# Reshaping a minibinder against mouse cystatin-A

The surface that this binder covers on mouse cystatin-A, an inhibitor of cysteine proteases, is built from strands and neighbouring loops. It offers exposed hydrophobic side chains bordered by polar and positively charged ones.

Target sequence: MIPGGLTEARPATAEVQEIADRVKAQLEEETNEKYEIFKAVEYKTQVVAGVNYFIKMDVGGGCFTHIKVFKDLSGKNNLELTGYQTNKTEDDELTYF

Starting binder, a helical design of 63 residues: GPPANAAGMSEEEVREAMERMLDEGESPQTVLAWLQQDLGMDPYRLEEAALALIAILEERARQ

A model of the two together, with the target as the first chain:
């Protein structure tokens, strides 16, 4: 179920990279990976009871990881890694997950 | 209470309406529901307004 519209993919911004960086340690722990390259390349958003970010990360070696990060309405700049899909390629499109 | 239809408002008018709703004691969830009701057919406008709401909430939390 997709409450609210999912935007088209847009090039990542410095702000999106900062969001990714804030959940990097959690992602590394959950995937058991150490990412020496961790560059956001594209993102989509979805408004729910906050904002979901779906971010395409270049993790090097031609490998990409898609991550989902939730920004809540607390006003405290809380971010939560809520999902990820590893072993993606450059041609794999960001999708709802 | 929520103001008139957000879809007919400029970005500045929407932001001002959100600030007024919060000043009147409406919850952030109620403000977001109003945005979704009126702007839900335009995900880019909805995103812009939702992020503006979050920025407002962050600023108020610092005060």
């Amino acid at each position: 179920m997709i409450p609210g519209g999912l935007t088209e993919a847009r090039p990542a911004t410095a702000e999106v990279q900062e969001i990714a960086d804030r959940v990097k340690a959690q992602l590394e722990e959950e995937t058991n990976e150490k990412y020496e390259i961790f560059k956001a390349v594209e993102y989509k958003t979805q408004v729910v009871a906050g904002v979901n970010y779906f971010i395409k990360m270049d993790v090097g070696g031609g490998c990409f990881t898609h991550i989902k990060v939730f920004k809540d309405l607390s006003g405290k700049n809380n971010l939560e890694l809520t999902g990820y899909q590893t072993n993606k390629t450059e041609d794999d499109e960001l999708t709802y997950f | 209470g929520p103001p008139a239809n957000a879809a007919g408002m400029s970005e500045e008018e929407v932001r001002e309406a959100m600030e007024r709703m919060l000043d009147e004691g409406e919850s952030p969830q109620t403000v977001l529901a109003w945005l979704q009701q009126d702007l839900g057919m335009d995900p880019y406008r909805l995103e812009e307004a939702a992020l503006a709401l979050i920025a407002i909430l962050e600023e108020r939390a610092r005060q």

At the start, the binder's second and third helices lie across target V47, on a strand, and target L73, in a loop. The third helix also forms salt bridges with target R10 and K71. All structures and binding outcomes here are computational estimates, and none has been measured. Each round applies its substitutions to the incumbent, the best design so far.

## Round 1: P28L/L32I

For P28L/L32I, predicted binding to the target is far lower. Both positions lie in helix 2, where P28 rests against target L73 and L32 spans target V47, A49 and L73. The variant has no reliable placement on the target, so neither substitution can be singled out. The starting design stays.

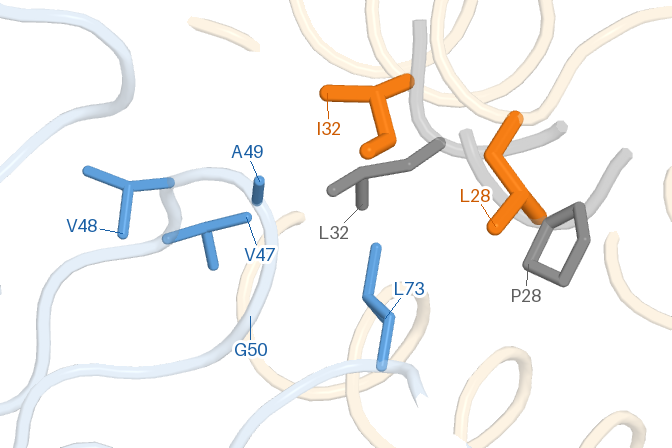
P28L/L32I beside target V47, A49 and L73, with old side chains gray, new ones orange and target residues blue. Dashes in these pictures mark polar contacts in a single prediction; a bond that most other predictions lack is treated as absent in the text.

## Round 2: L46W

Variant L46W, modelled against the target, shows a large loss in affinity. Binder L46, in helix 3, sits against target V47, whereas the tryptophan variant finds no dependable binding arrangement. The indole ring may be too bulky for the space that leucine fills. L46 is retained.

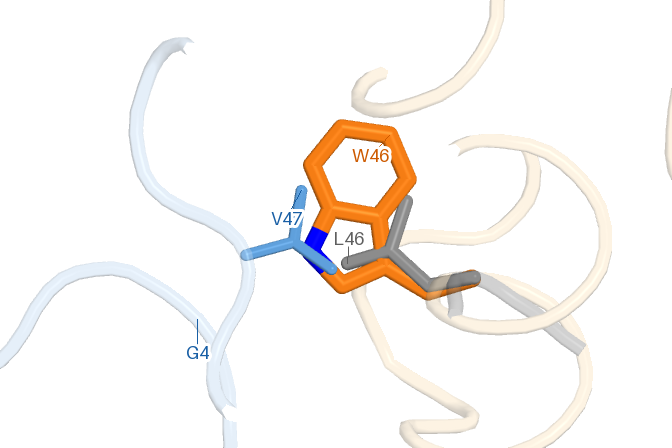
L46W with target G4 and V47.

## Round 3: L53T/E58Q

Here L53T/E58Q is examined, and predicted binding is greatly diminished. In helix 3, L53 only grazes target L73, while E58 pairs with target K71 and lies against target G75. Glutamine removes the charge needed for that salt bridge, and threonine suits helices less well than leucine. Either could matter, but the new complex is too uncertain to tell. Both are discarded.

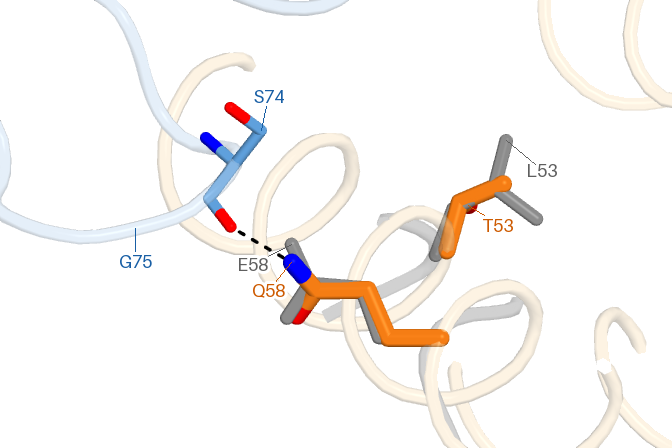
L53T/E58Q near target S74 and G75, with the old binder superimposed on the new pose.

## Round 4: L57V

Should L57V be made, predicted recognition of the target will probably deteriorate. L57, in helix 3, packs against target L73, but the shorter valine merely brushes target L73, S74 and G75. Elsewhere, binder P28 leaves target L73, binder L32 leaves target V47, and the salt bridge from binder E58 disappears. Any cost may reflect this wider shift more than the shorter side chain itself. The incumbent stands.

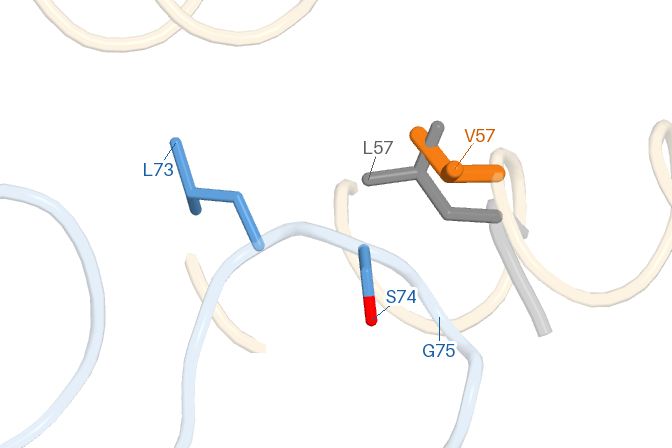
L57V alongside target L73, S74 and G75.

## Round 5: L32A/L39F

Against the incumbent, L32A/L39F loses on predicted affinity and is dropped. Alanine removes most of the side chain that bridges target V47, A49 and L73, while binder L39 lies in a loop without lasting target contact. Lost packing is a plausible cause, but the variant cannot be placed with confidence and the substitutions are not separated.

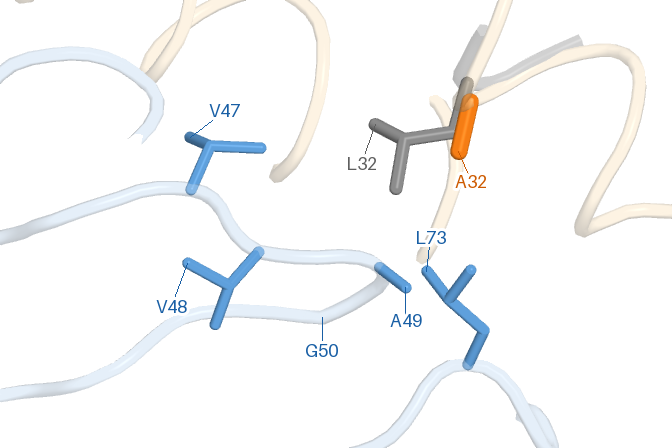
L32A facing target V47, A49 and L73.

## Round 6: L32W/G40H

For L32W/G40H, computed binding is lower. Tryptophan puts a large ring where leucine meets target V47, A49 and L73, and histidine replaces a loop glycine that skims target G5. Crowding is conceivable at either site, although no trustworthy complex emerges to show it. Neither is kept.

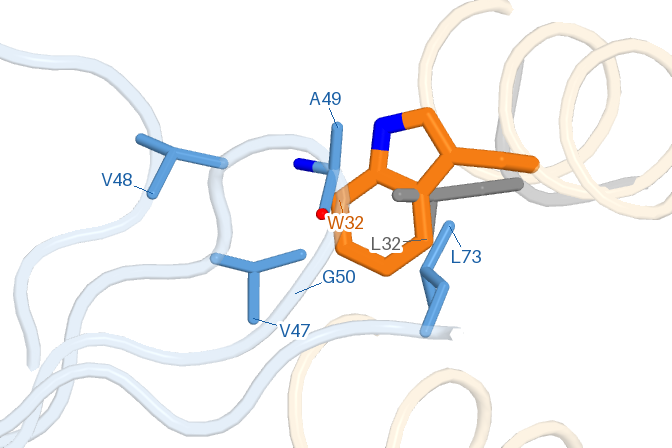
L32W facing target V47, A49 and L73.

## Round 7: G40A

Variant G40A shows a slight gain in predicted affinity and becomes the incumbent. The loop glycine's faint contact with target G5 gives way to an alanine with no persistent target partner, so contacts do not explain the gain. Alanine restricts backbone motion more than glycine and might steady the loop.

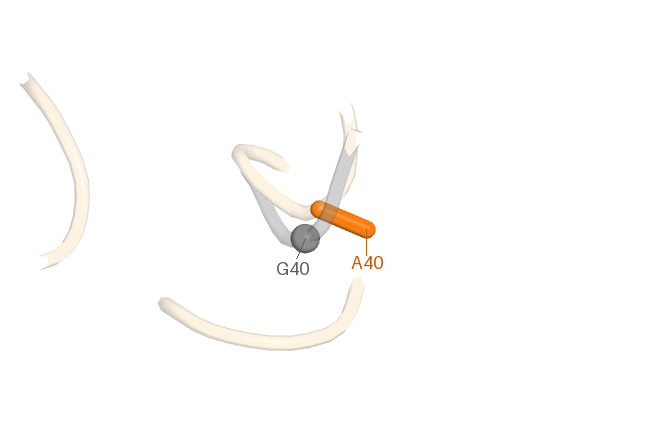
G40A, with no target residue near enough to draw.

## Round 8: L32I/M41Y

Here L32I/M41Y is examined, and modelled binding is greatly enhanced. I32 keeps leucine's contacts with target V47, A49 and L73 and adds target G50. Binder loop position 41 has no steady hold on the target as either residue.

Elsewhere, binder Q36 gains a hydrogen bond to the backbone of target V47, and binder P43 and L57 gain packing against target L6 and L73, respectively. Isoleucine branches closer to the backbone than leucine and may fit this patch more snugly, although this round alone cannot apportion the credit. Both substitutions carry forward.

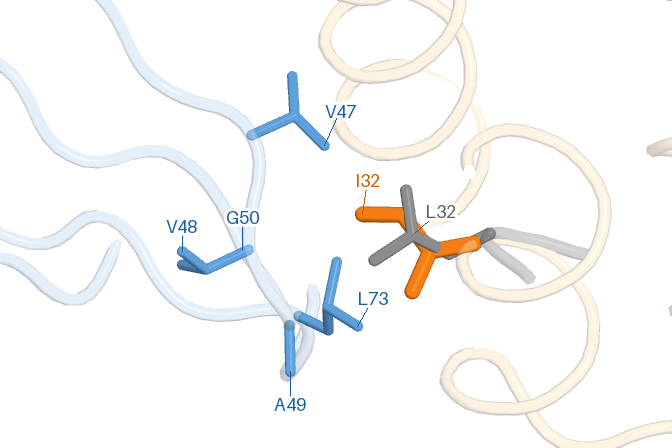
L32I with target V47, A49, G50 and L73.

## Round 9: P28N/Q36L

Should P28N/Q36L be made, recognition is expected to deteriorate. N28 still meets target L73 and adds a hydrogen bond to its backbone. L36, also in helix 2, touches target M1, P3 and V47, but its side chain cannot make glutamine's hydrogen bond. Binder Q29 also loses target L73, and binder P43 loses target L6 and T7. The new contacts apparently fail to compensate, and the pair is rejected.

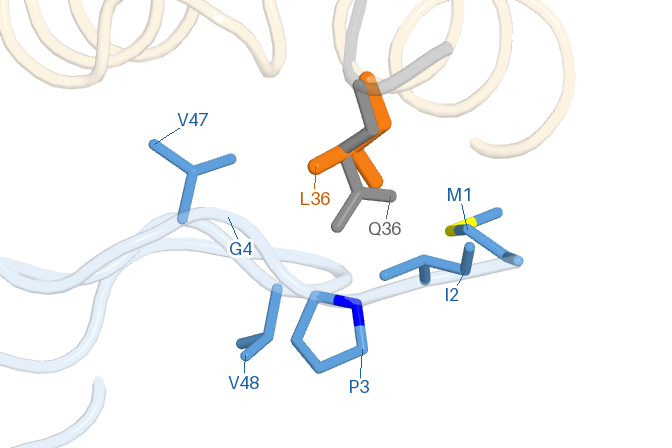
Q36L near target M1, P3 and V47.

## Round 10: I32L

Against the incumbent, I32L loses heavily on predicted affinity. Leucine still reaches target V47, A49 and L73, but no longer G50. Binder Q36 shifts its hydrogen bond from target V47 to V48, and binder Q29 comes off target L73. Because binder Y41 remains, this reversal isolates position 32: isoleucine matters in this background, presumably through shape, since the two side chains are isomers. I32 stays.

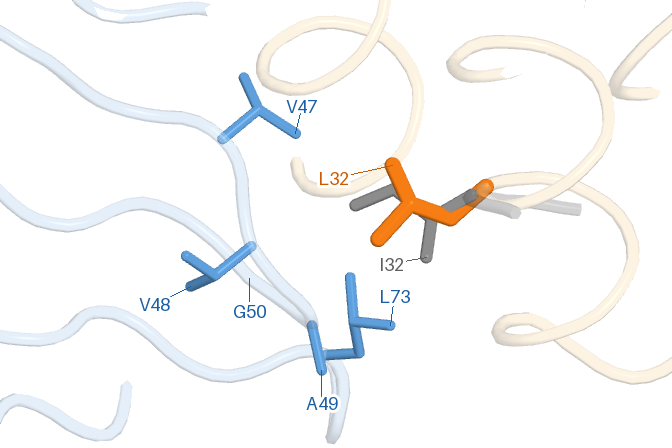
I32L beside target V47, V48, A49, G50 and L73.

## Round 11: I54Y/A61H

For I54Y/A61H, predicted binding is far lower. In helix 3, I54 lies against target K71 and L73, while A61 scarcely reaches target G75. Tyrosine may overfill the site, but without a credible bound structure its effect cannot be separated from histidine's. The incumbent is unchanged.

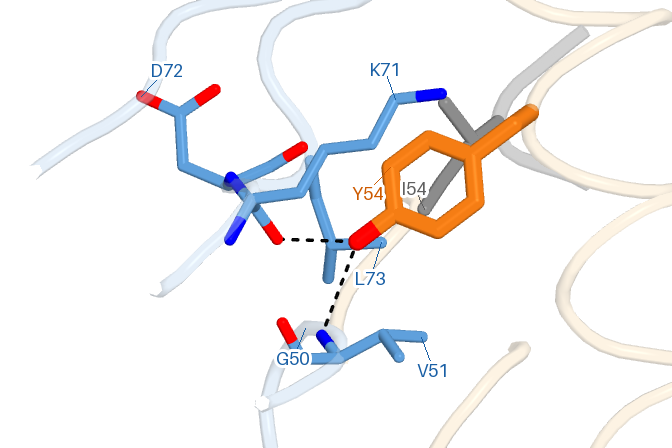
I54Y among target V51, K71 and L73.

## Round 12: Q29M

Variant Q29M shows a large loss in computed affinity. Glutamine at this helix 2 position leans on target L73, whereas methionine contacts target A49 instead, and binder Q36 stops packing against target V47. Added hydrophobicity seems a poor exchange for the original contact. Q29 is retained.

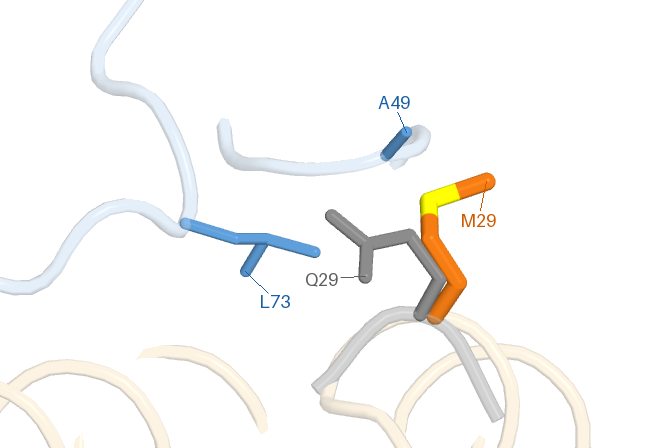
Q29M with target A49 and L73.

## Round 13: I32L/L57M

Here I32L/L57M is examined, and expected binding is sharply diminished. L32 again lacks the contact with target G50, and M57 only skims the target L73 loop against which leucine packs. Binder Q36 also lets go of target V47. Since I32L is very costly alone, little can be concluded about methionine. Both are dropped.

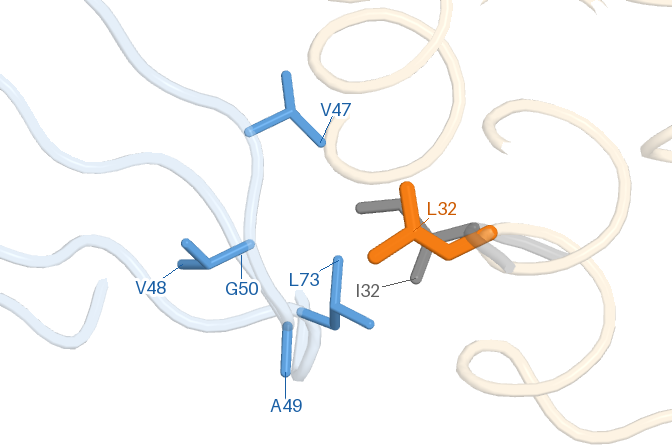
I32L against target V47, A49, G50 and L73.

## Round 14: V14T/I32L

Should V14T/I32L be made, recognition is predicted to deteriorate greatly. Binder position 14, in helix 1, has no stable target contact before or after. L32 once more misses target G50, and binder P43 loses target L6. This time the hydrogen bond from binder Q36 survives, which suggests that local fit at position 32 is the common problem in the leucine reversals. The incumbent remains.

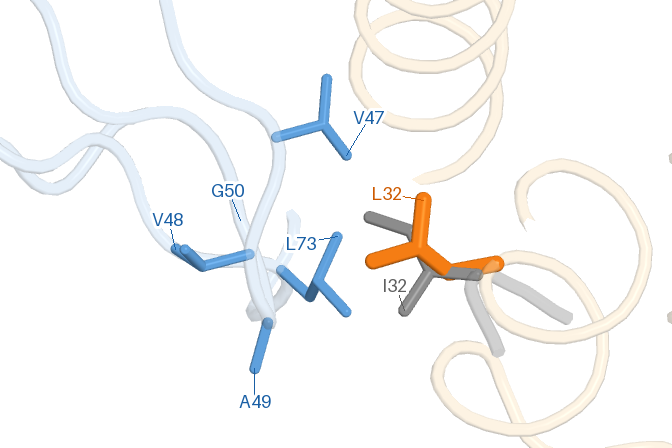
I32L next to target V47, A49, G50 and L73.

## Round 15: A17T/D38S

Against the incumbent, A17T/D38S wins slightly on predicted affinity and takes its place. Neither position 17 in helix 1 nor position 38 in helix 2 consistently touches the target, before or after. Binder Q36 loses its packing against target V47 while keeping the hydrogen bond. These contacts leave the gain unexplained.

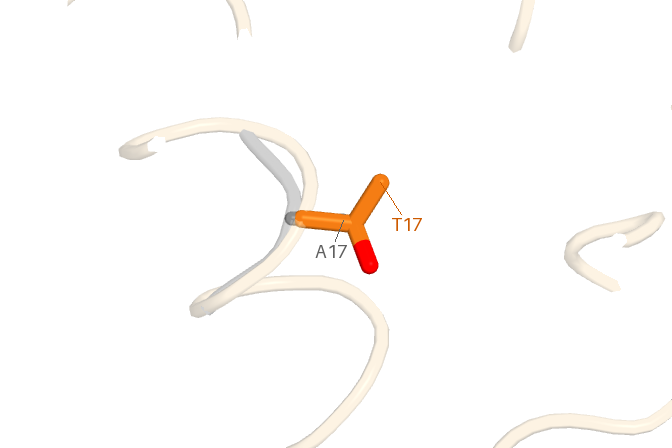
A17T, with no target residue within drawing range.

## Round 16: Q29E/L57A

For Q29E/L57A, predicted binding is about steady, so the incumbent stays. E29, similar in shape to glutamine, preserves the contact with target L73, while A57 only grazes that loop. Binder I32 loses target A49 and G50, but binder Q36 gains packing and a backbone hydrogen bond with target I2. Gains may offset losses here, and a long side chain at position 57 appears dispensable in this combination.

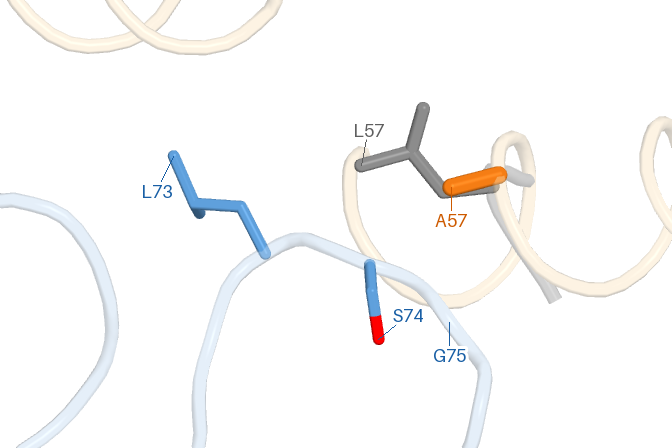
L57A beside target L73, S74 and G75.

## Round 17: Y44E

Variant Y44E shows a loss in modelled affinity. At this helix 3 position, glutamate preserves the packing against target T7 and the hydrogen bond to the backbone of target E8, but loses tyrosine's contact with target R10. Binder I32 also loses target A49. No new salt bridge forms despite the opposite charges, suggesting that the arginine is better served here by an aromatic ring. Y44 is kept.

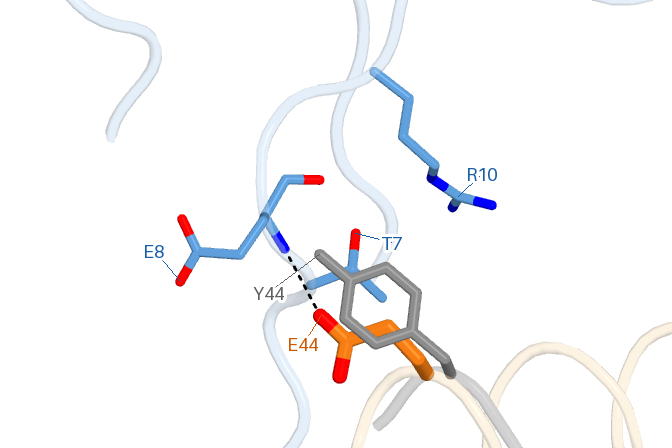
Y44E with target T7, E8 and R10.

## Round 18: P28M/L53F

Here P28M/L53F is examined, and predicted binding is severely diminished. Binder P28 rests on target L73, and binder L53 lightly touches the same residue. Enlarging both may crowd it, but the variant's position is too uncertain to confirm this. Neither is adopted.

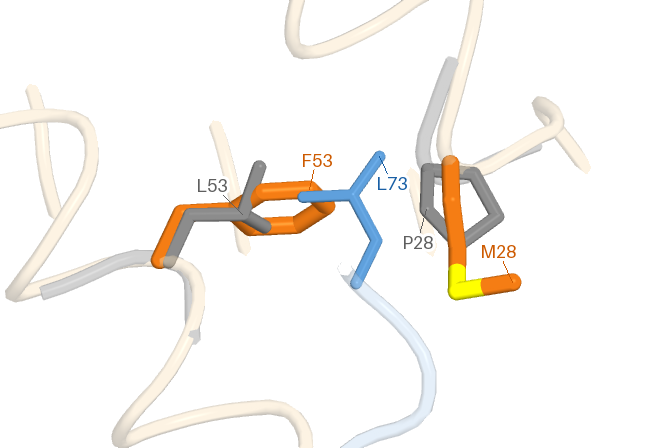
P28M/L53F around target L73.

## What cystatin-A wants from a binder

The best design overall carries A17T/L32I/D38S/G40A/M41Y. It is predicted to bind far better than the start, with a confidently modelled interface.

Final sequence: GPPANAAGMSEEEVRETMERMLDEGESPQTVIAWLQQSLAYDPYRLEEAALALIAILEERARQ

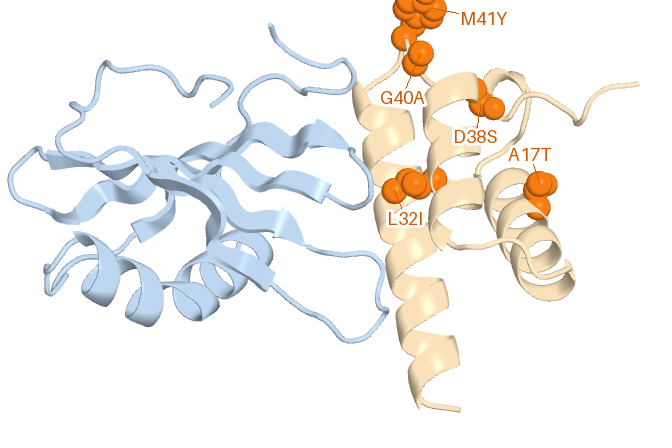
The final complex, with the target pale blue, the binder pale orange and side chains that differ from the start as orange spheres.

The predictions favor closely fitted aliphatic side chains over target V47 and L73. The clearest preference is for isoleucine at binder position 32, where it spans target V47, A49, G50 and L73. Binder L46 and A50 also cover target V47, while binder P28, Q29, I54 and L57 surround target L73. Position 29 seems to suit glutamine or a similarly shaped residue, and the evidence on shortening position 57 is mixed.

Around this centre, the favored design uses binder Q36 to hydrogen bond to the backbone of target V47 and aromatic Y44 to meet target T7 and R10. Binder E47, never varied, forms a salt bridge with target R10 and a hydrogen bond with target T45. Binder E58 ends up against target G75 without its original salt bridge, so that pairing appears optional.

The predictions argue against tryptophan at binder position 46, methionine at 29, glutamate at 44 and a return to leucine at 32. Larger residues at 28, 53 and 54 also fare poorly, though only paired substitutions test them. On this surface, modelled binding appears to reward matching shape more than added hydrophobic bulk.